# Fitting a nanobody to a metal-dependent transcriptional regulator

How can a binder cover nonpolar patches on helices while also satisfying the polar groups of neighboring loops? That is the problem posed by this site on a metal-dependent transcriptional regulator from Euryarchaeota. All structures and outcomes here are computed predictions, plausible but untested by experiment.

Target: MVSENTEEYLEAIWVLEEKGQKIRIIDLADHLNIKPPSVLEKLKKLEEEKLVTYNKNEGIKFTKKGEMGGKMVIRAHRILESLFAYLRIEEDDMEKLSCACEHISKGTVNKICTFLNHPETCPHGKKIPRGECCKNI

Starting nanobody: QVQLQESGGGLVQAGGSLRLSCAASGTIPNVLRTGWYRQAPGKEREFVATIYSGGATFYADSVKGRFTISRDNAKNTVYLQMNSLKPEDTAVYYCAVQPLNSSVGDYWGQGTQVTVSS

Modelled complex:
């Protein structure tokens, strides 16, 4: 179990990996809208927790443990986006609500996913990682 | 059974416009969203635009500002207005309706070809 702050970093790394480029400290800093020294400090903690690796040549990479954590957060985020789009929540509030609510239990995410009939993509066309409720579909 | 019929495709010069239509033969209950997808030869099908049952619309970055999705509930029809077309927009365009009811699955049209010449 990781903190919400750590989950925000893992989510950011997931989104940046989807772009298919090496992730530099500046890329993560720009994405999170914070200063590079703060990112470097957090990356040291993430490496100590074995969630990521970092070196100049390869950039920031998930470990298997970090990838699992990032997957869970991004899945919650994208399922919530889908729910809020269905409920006609205004676009300005959708991201705020998804970010505020994404640190919920896996079981709750799966119930919402089931209600939505297991969407494969979010409103923005990004893949939604599958959960236990999506088996046999 | 409800079927989806796309129309409005064809050959158009770069910079031109087309309007695609996706007509449903009847009412599909409990719709989550209706969307447009496209597939160019040798590529995977990709998201273009979607309209959720409540009216919220979303677009792929590559088409934002050029394409507009809309819906006419009285005609059971969803439209894709495509402006400022580019050769990169050449593809078969599919519409799909994604219901909340898993027992019926998703509905897909057969596709309509859009070809943008330079």
């Amino acid at each position: 179990m990781v903190s919400e702050n750590t989950e925000e970093y893992l989510e950011a790394i997931w989104v940046l990996e989807e772009k298919g480029q090496k992730i530099r400290i500046i890329d993560l800093a720009d994405h999170l809208n914070i200063k590079p020294p703060s990112v470097l400090e957090k990356l040291k903690k993430l490496e100590e927790e074995k969630l990521v690796t970092y070196n100049k040549n390869e950039g920031i990479k998930f470990t298997k443990k970090g990838e699992m954590g990032g997957k869970m957060v991004i899945r919650a985020h994208r399922i919530l986006e889908s729910l809020f789009a269905y409920l006609r929540i205004e676009e300005d509030d959708m991201e705020k609500l998804s970010c505020a609510c994404e640190h919920i239990s896996k079981g709750t995410v799966n119930k919402i996913c089931t209600f939505l009939n297991h969407p494969e993509t979010c409103p923005h066309g990004k893949k939604i990682p599958r959960g236990e409720c999506c088996k046999n579909i | 059974q409800v079927q989806l019929q796309e129309s409005g495709g064809g050959l158009v010069q770069a910079g031109g416009s087309l309007r695609l239509s996706c007509a449903a033969s009847g009412t599909i209950p409990n719709v989550l969203r209706t969307g447009w997808y496209r597939q160019a030869p040798g590529k995977e099908r990709e998201f273009v635009a979607t309209i959720y049952s409540g009216g919220a619309t979303f677009y792929a970055d590559s088409v934002k500002g050029r394409f507009t999705i809309s819906r006419d509930n009285a005609k059971n029809t969803v439209y894709l207005q495509m402006n400022s077309l580019k050769p990169e927009d050449t593809a078969v365009y599919y519409c799909a309706v994604q219901p909340l009811n898993s027992s019926v699955g998703d509905y897909w049209g057969q596709g309509t070809q859009v070809t943008v010449s330079s």

Numbering is sequential along each chain, without an antibody scheme. Replaced residues always belong to the nanobody, and the partners they touch belong to the target. Each mutant is compared with the parent, the best design so far.

## Mutant 1

Is a mutant with tryptophan in place of Tyr52 and leucine in place of both Ser53 and Ala56 a stronger binder? In CDR2, Tyr52 rests against Ala85, Tyr86 and Pro123, Ser53 grazes Tyr86, and Ala56 grazes Ala85.

No, it is predicted to be far weaker, with no reliable pose. Three larger side chains may together overcrowd the loop.

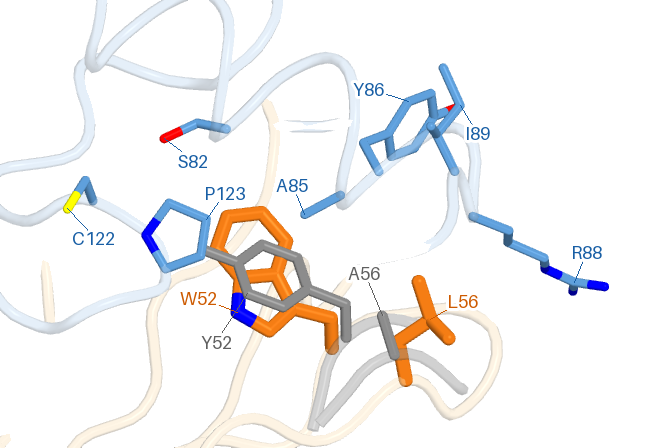
Tryptophan 52 and leucine 56 near the target's Ala85, Tyr86 and Pro123, with old side chains gray, new ones orange and target residues blue. Throughout, dashed lines are the polar contacts of just the one model drawn; the text follows the consensus of the predictions, so the two can differ.

## Mutant 2

Do histidine in place of Gln98 and tyrosine in place of Pro99 make a better binder? In CDR3, Gln98 has no lasting contact, while Pro99's backbone hydrogen-bonds to Asn117.

Yes, in the model they do, and this becomes the parent. His98 hydrogen-bonds to the backbone of Leu116 and Asn117 and leans on Pro119, while Tyr99 keeps the backbone bond. The nanobody's Ser102 also bonds to Asn117. These gains probably outweigh its Leu100 losing Phe115 and its Asp106 approaching the like-charged Glu120.

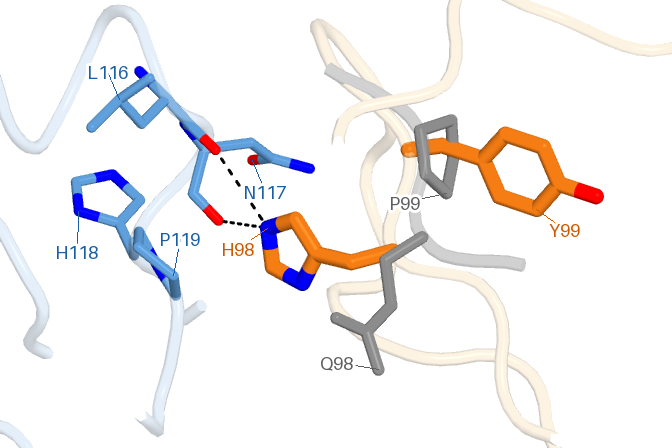
Histidine 98 and tyrosine 99 beside the target's Leu116, Asn117 and Pro119.

## Mutant 3

Should you prioritize tryptophan in place of Tyr52, aspartate in place of Gly55 and phenylalanine in place of Leu100? Tyr52 covers Ala85 and Pro123, Gly55 brushes Arg88, and Leu100 meets Tyr86 and Leu116.

No, predicted binding falls sharply, and the pose becomes uncertain. Aspartate could in principle pair with Arg88, but the larger rings may not fit.

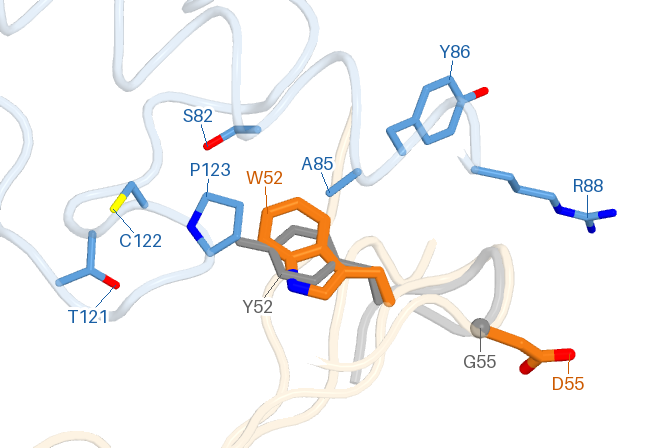
Tryptophan 52 and aspartate 55 near the target's Ala85, Arg88 and Pro123.

## Mutant 4

Is binding stronger with proline in place of Arg33 and threonine in place of Asn101? Arg33, in CDR1, hydrogen-bonds to Thr121's side chain and backbone; Asn101 skims Asn117.

No, it is computed to be much weaker, without a dependable pose. Proline may distort CDR1, though threonine could share the blame.

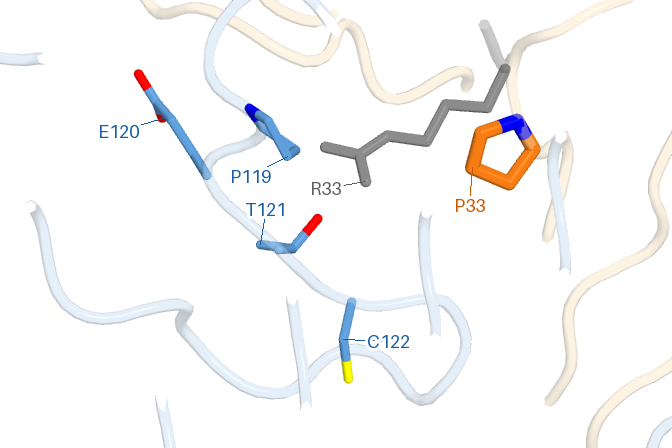
Proline 33 near the target's Glu120 and Thr121.

## Mutant 5

Do tyrosine in place of Gly55 and tryptophan in place of Phe58 improve the binder? Gly55 brushes Arg88, and Phe58 sits against Ala85, Met94, Pro123 and His124.

No, the model makes it far worse and cannot place it reliably. Tryptophan may overfill that patch, or the loop may need glycine's flexibility.

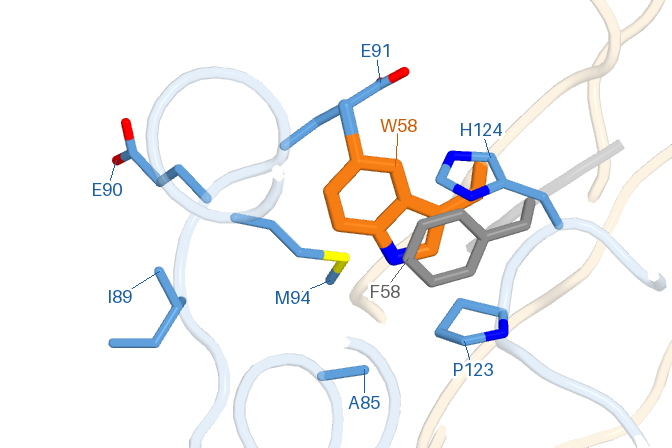
Tryptophan 58 near the target's Ala85, Met94, Pro123 and His124.

## Mutant 6

Should you prioritize asparagine in place of Arg33 and serine in place of Gly54? Arg33 bonds to Thr121, and Gly54's backbone to Arg88.

Yes, predicted binding rises, making this the parent. Ser54 keeps the backbone bond, nestles against Arg88 and adds a hydrogen bond to Ala85's backbone. Asn33 has no steady partner, but the nanobody's Tyr37 now bonds to Thr121, while its Phe58 loses His124. Serine's hydroxyl plausibly helps, and the arginine proves dispensable here.

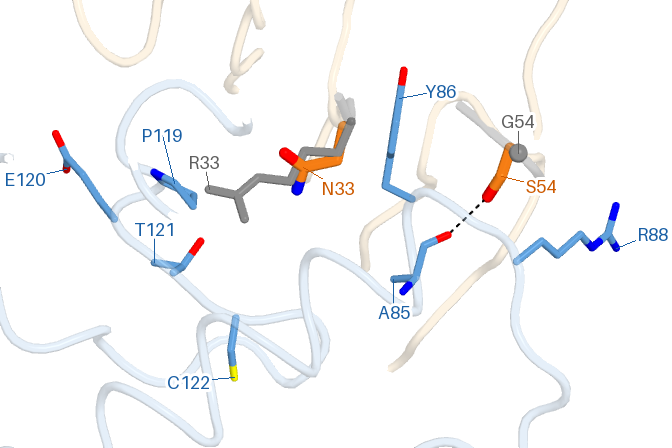
Serine 54 and asparagine 33 with the target's Ala85, Arg88 and Thr121.

## Mutant 7

Is a mutant with isoleucine in place of Leu32 and leucine in place of both Thr50 and Gly55 stronger? Leu32 touches Tyr86, Leu116 and Pro119, Thr50 touches Pro123, and Gly55 grazes Arg88.

No, it is predicted to be far weaker, with an unresolved pose. Altered branching or added bulk may spoil the fit.

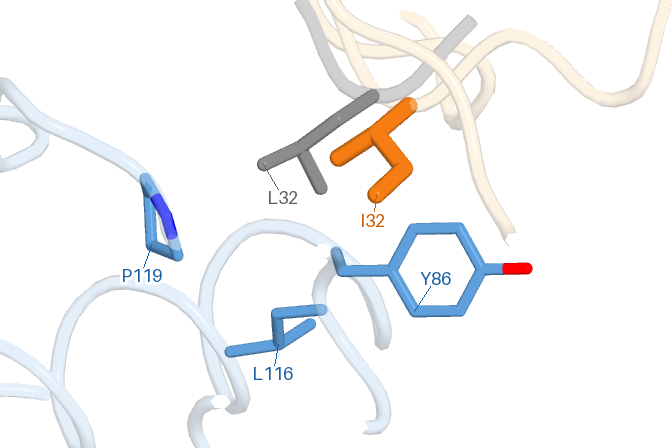
Isoleucine 32 near the target's Tyr86, Leu116 and Pro119.

## Mutant 8

Do phenylalanine in place of Asn101 and leucine in place of Gly105 make a better binder? Asn101 skims Asn117, and Gly105 has no lasting contact.

No, the prediction is worse. Leu105 reaches Asn117, His118 and Ile137, while Phe101 still only skims Asn117. The contacts do not explain the loss, though leaving a nonpolar ring exposed may be costly.

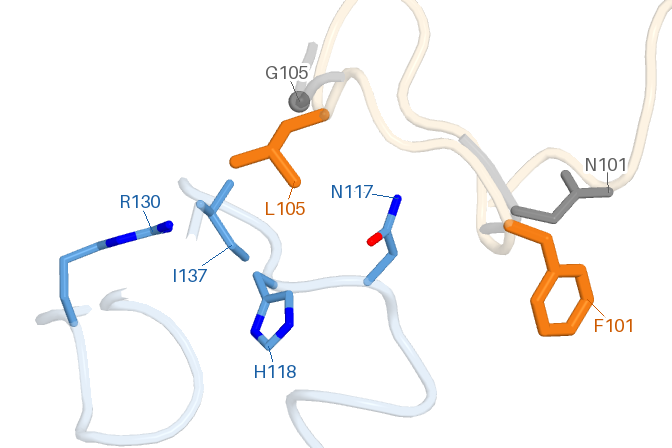
Leucine 105 and phenylalanine 101 near the target's Asn117, His118 and Ile137.

## Mutant 9

Should you prioritize tyrosine in place of Phe58 with phenylalanine in place of Asn101? Phe58 covers Ala85, Met94 and Pro123; Asn101 lightly touches Asn117.

No, predicted binding drops steeply. Both new residues keep the old contacts, so the cause is unclear. Phe101 accompanied a smaller loss in mutant 8, hinting that tyrosine's hydroxyl suits this nonpolar patch poorly.

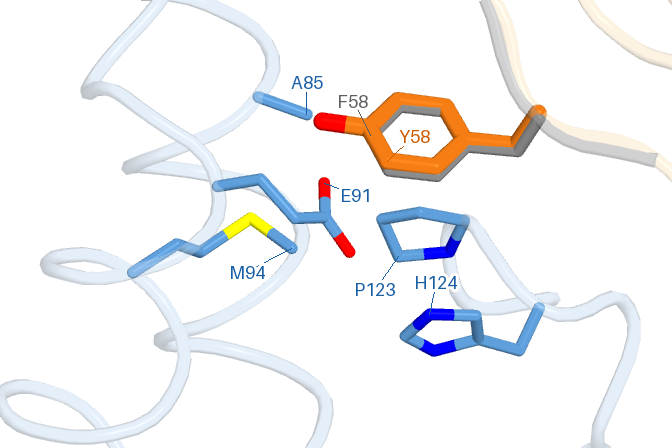
Tyrosine 58 against the target's Ala85, Met94 and Pro123.

## Mutant 10

Is binding stronger with arginine in place of Tyr52, threonine in place of Tyr99 and isoleucine in place of Leu100? Tyr52 covers Ala85 and Pro123, Tyr99's backbone bonds to Asn117, and Leu100 meets Tyr86 and Leu116.

No, it is modelled as much weaker, with no trustworthy pose. Arginine may bury a charge, and two β-branched residues may reshape CDR3.

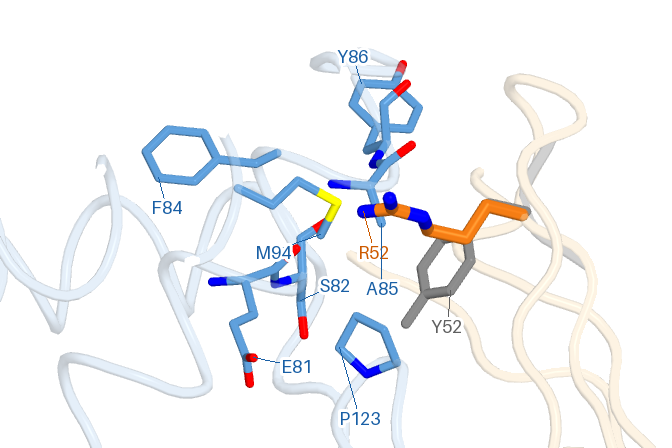
Arginine 52, laid onto the parent's pose, near the target's Ala85 and Pro123.

## Mutant 11

Do asparagine in place of Leu32, leucine in place of Thr50 and phenylalanine in place of Tyr52 improve the binder? Leu32 touches Tyr86, Leu116 and Pro119; the other two meet Pro123, and Tyr52 also Ala85.

No, it is predicted to be far worse, and no pose is convincing. A polar amide may suit Leu32's partners badly, although leucine 50 recurs from mutant 7 and is also suspect.

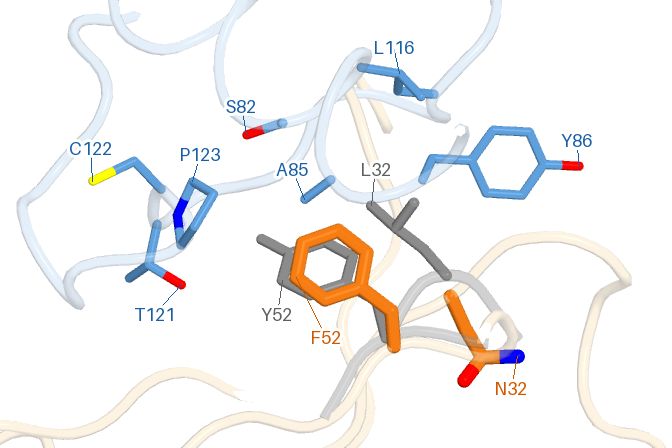
Phenylalanine 52 and asparagine 32, laid onto the parent's pose, near the target's Tyr86, Leu116 and Pro123.

## Mutant 12

Should you prioritize leucine in place of both Ala56 and Gly105, with proline in place of Tyr99? Ala56 grazes Ala85 and Arg88, Gly105 lacks a steady partner, and Tyr99's backbone bonds to Asn117.

Yes, computed binding rises, and this becomes the parent. Leu56 settles against Ala85 and Arg88, and Leu105 against Ile137, probably burying more nonpolar surface. The restored Pro99 keeps the backbone bond, and the nanobody's Val104 adds another to Asn117. Each leucine appeared earlier in a losing mutant, so its companions matter.

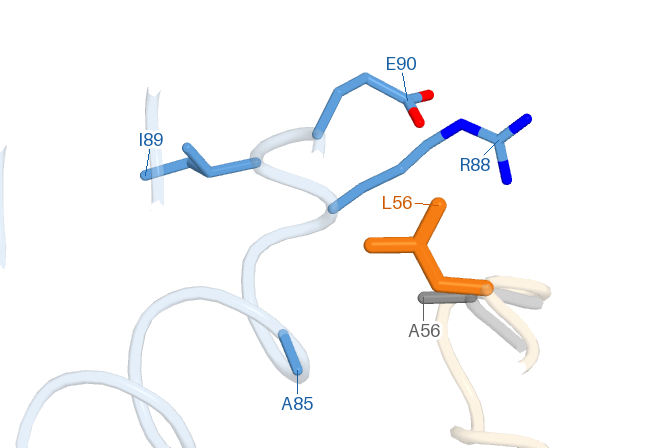
Leucine 56 beside the target's Ala85 and Arg88.

## Mutant 13

Is a mutant with glycine in place of Leu100 and alanine in place of Ser102 stronger? Leu100 lies against Tyr86 and Leu116, and Ser102's backbone bonds to Asn117.

No, it is expected to be far weaker, with no clear pose. Alanine could keep a backbone bond, so losing leucine's packing seems the likelier cause.

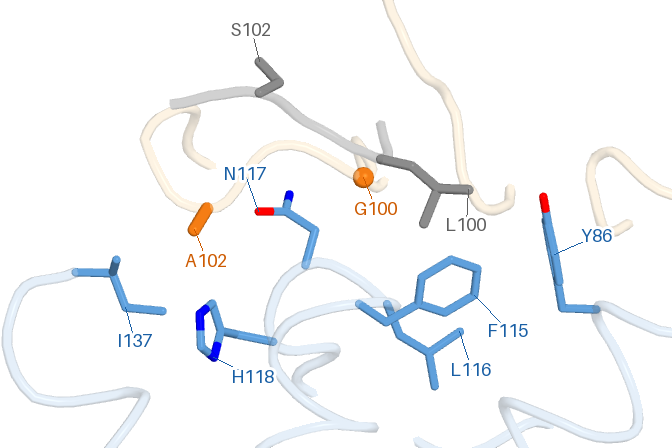
Glycine 100 and alanine 102 near the target's Tyr86, Leu116 and Asn117.

## Mutant 14

Do histidine in place of Phe58 and leucine in place of Pro99 make a better binder? Phe58 covers Ala85, Met94 and Pro123, and Pro99's backbone bonds to Asn117.

No, the prediction is much worse and the pose unreliable. Position 99 has accepted both proline and tyrosine, so suspicion leans toward the smaller, polar ring at 58.

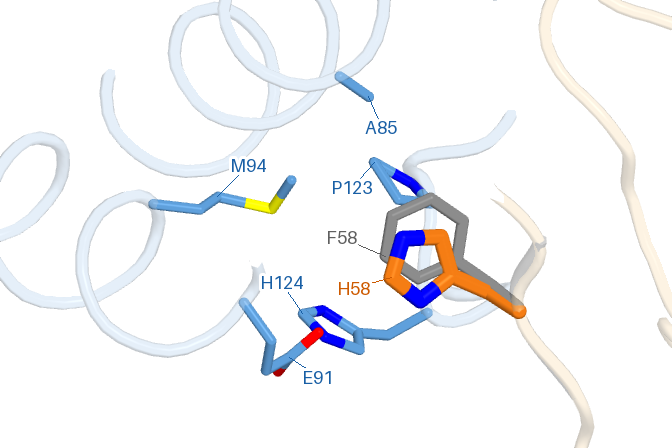
Histidine 58, laid onto the parent's pose, near the target's Ala85, Met94 and Pro123.

## Mutant 15

Should you prioritize glycine in place of Ser53 and phenylalanine in place of Leu56? Ser53 brushes Tyr86, and Leu56 rests on Ala85 and Arg88.

No, predicted binding falls heavily, leaving the pose in doubt. Glycine may loosen CDR2, or the rigid ring may not fit.

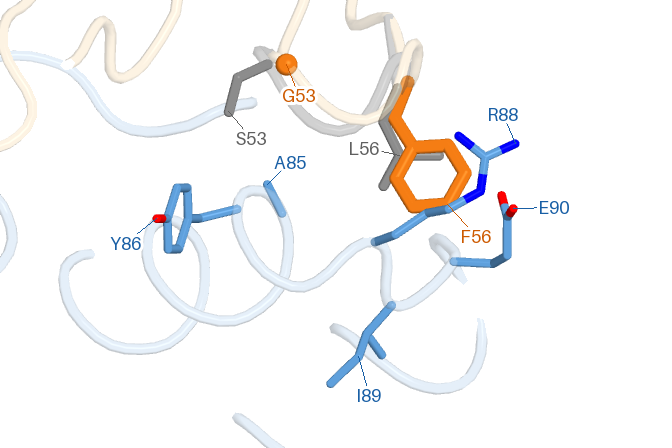
Phenylalanine 56 and glycine 53, laid onto the parent's pose, near the target's Ala85, Tyr86 and Arg88.

## What this target wants

The best design is mutant 12, predicted with a confident interface and a far better fit than the start. It carries forward Asn33, Ser54, Leu56, His98 and Leu105.

Final nanobody: QVQLQESGGGLVQAGGSLRLSCAASGTIPNVLNTGWYRQAPGKEREFVATIYSSGLTFYADSVKGRFTISRDNAKNTVYLQMNSLKPEDTAVYYCAVHPLNSSVLDYWGQGTQVTVSS

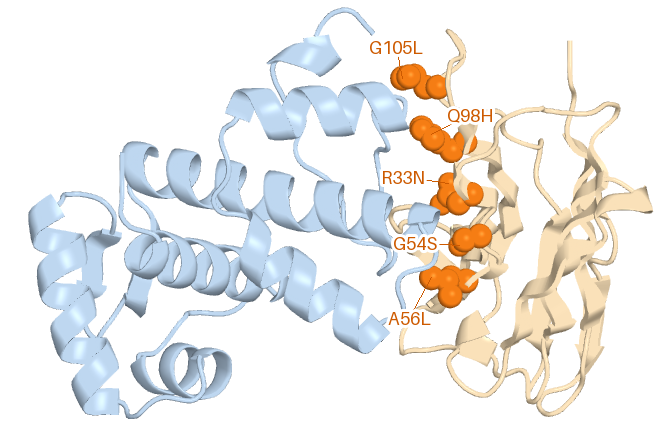
The final complex, target pale blue and nanobody pale orange, with side chains that differ from the start as orange spheres.

The predictions favor keeping the nanobody's Tyr52 and Phe58 over the target's Ala85 and Pro123, its Leu32 and Leu100 against Tyr86, and its framework Phe47 against His124 and Gly125. At the edges, they favor leucine at 56 and 105 to extend the packing.

Polar contacts largely involve backbone. Serine at 54 and histidine at 98 bond to the target's main chain, while the nanobody's backbone at 99, 102 and 104 engages Asn117.

The predictions argue against larger or more polar rings at 58, phenylalanine at 101, proline at 33, and replacing Leu32, Thr50, Tyr52, Gly55 or Leu100. Because every mutant combines replacements, these preferences remain inferences about individual positions.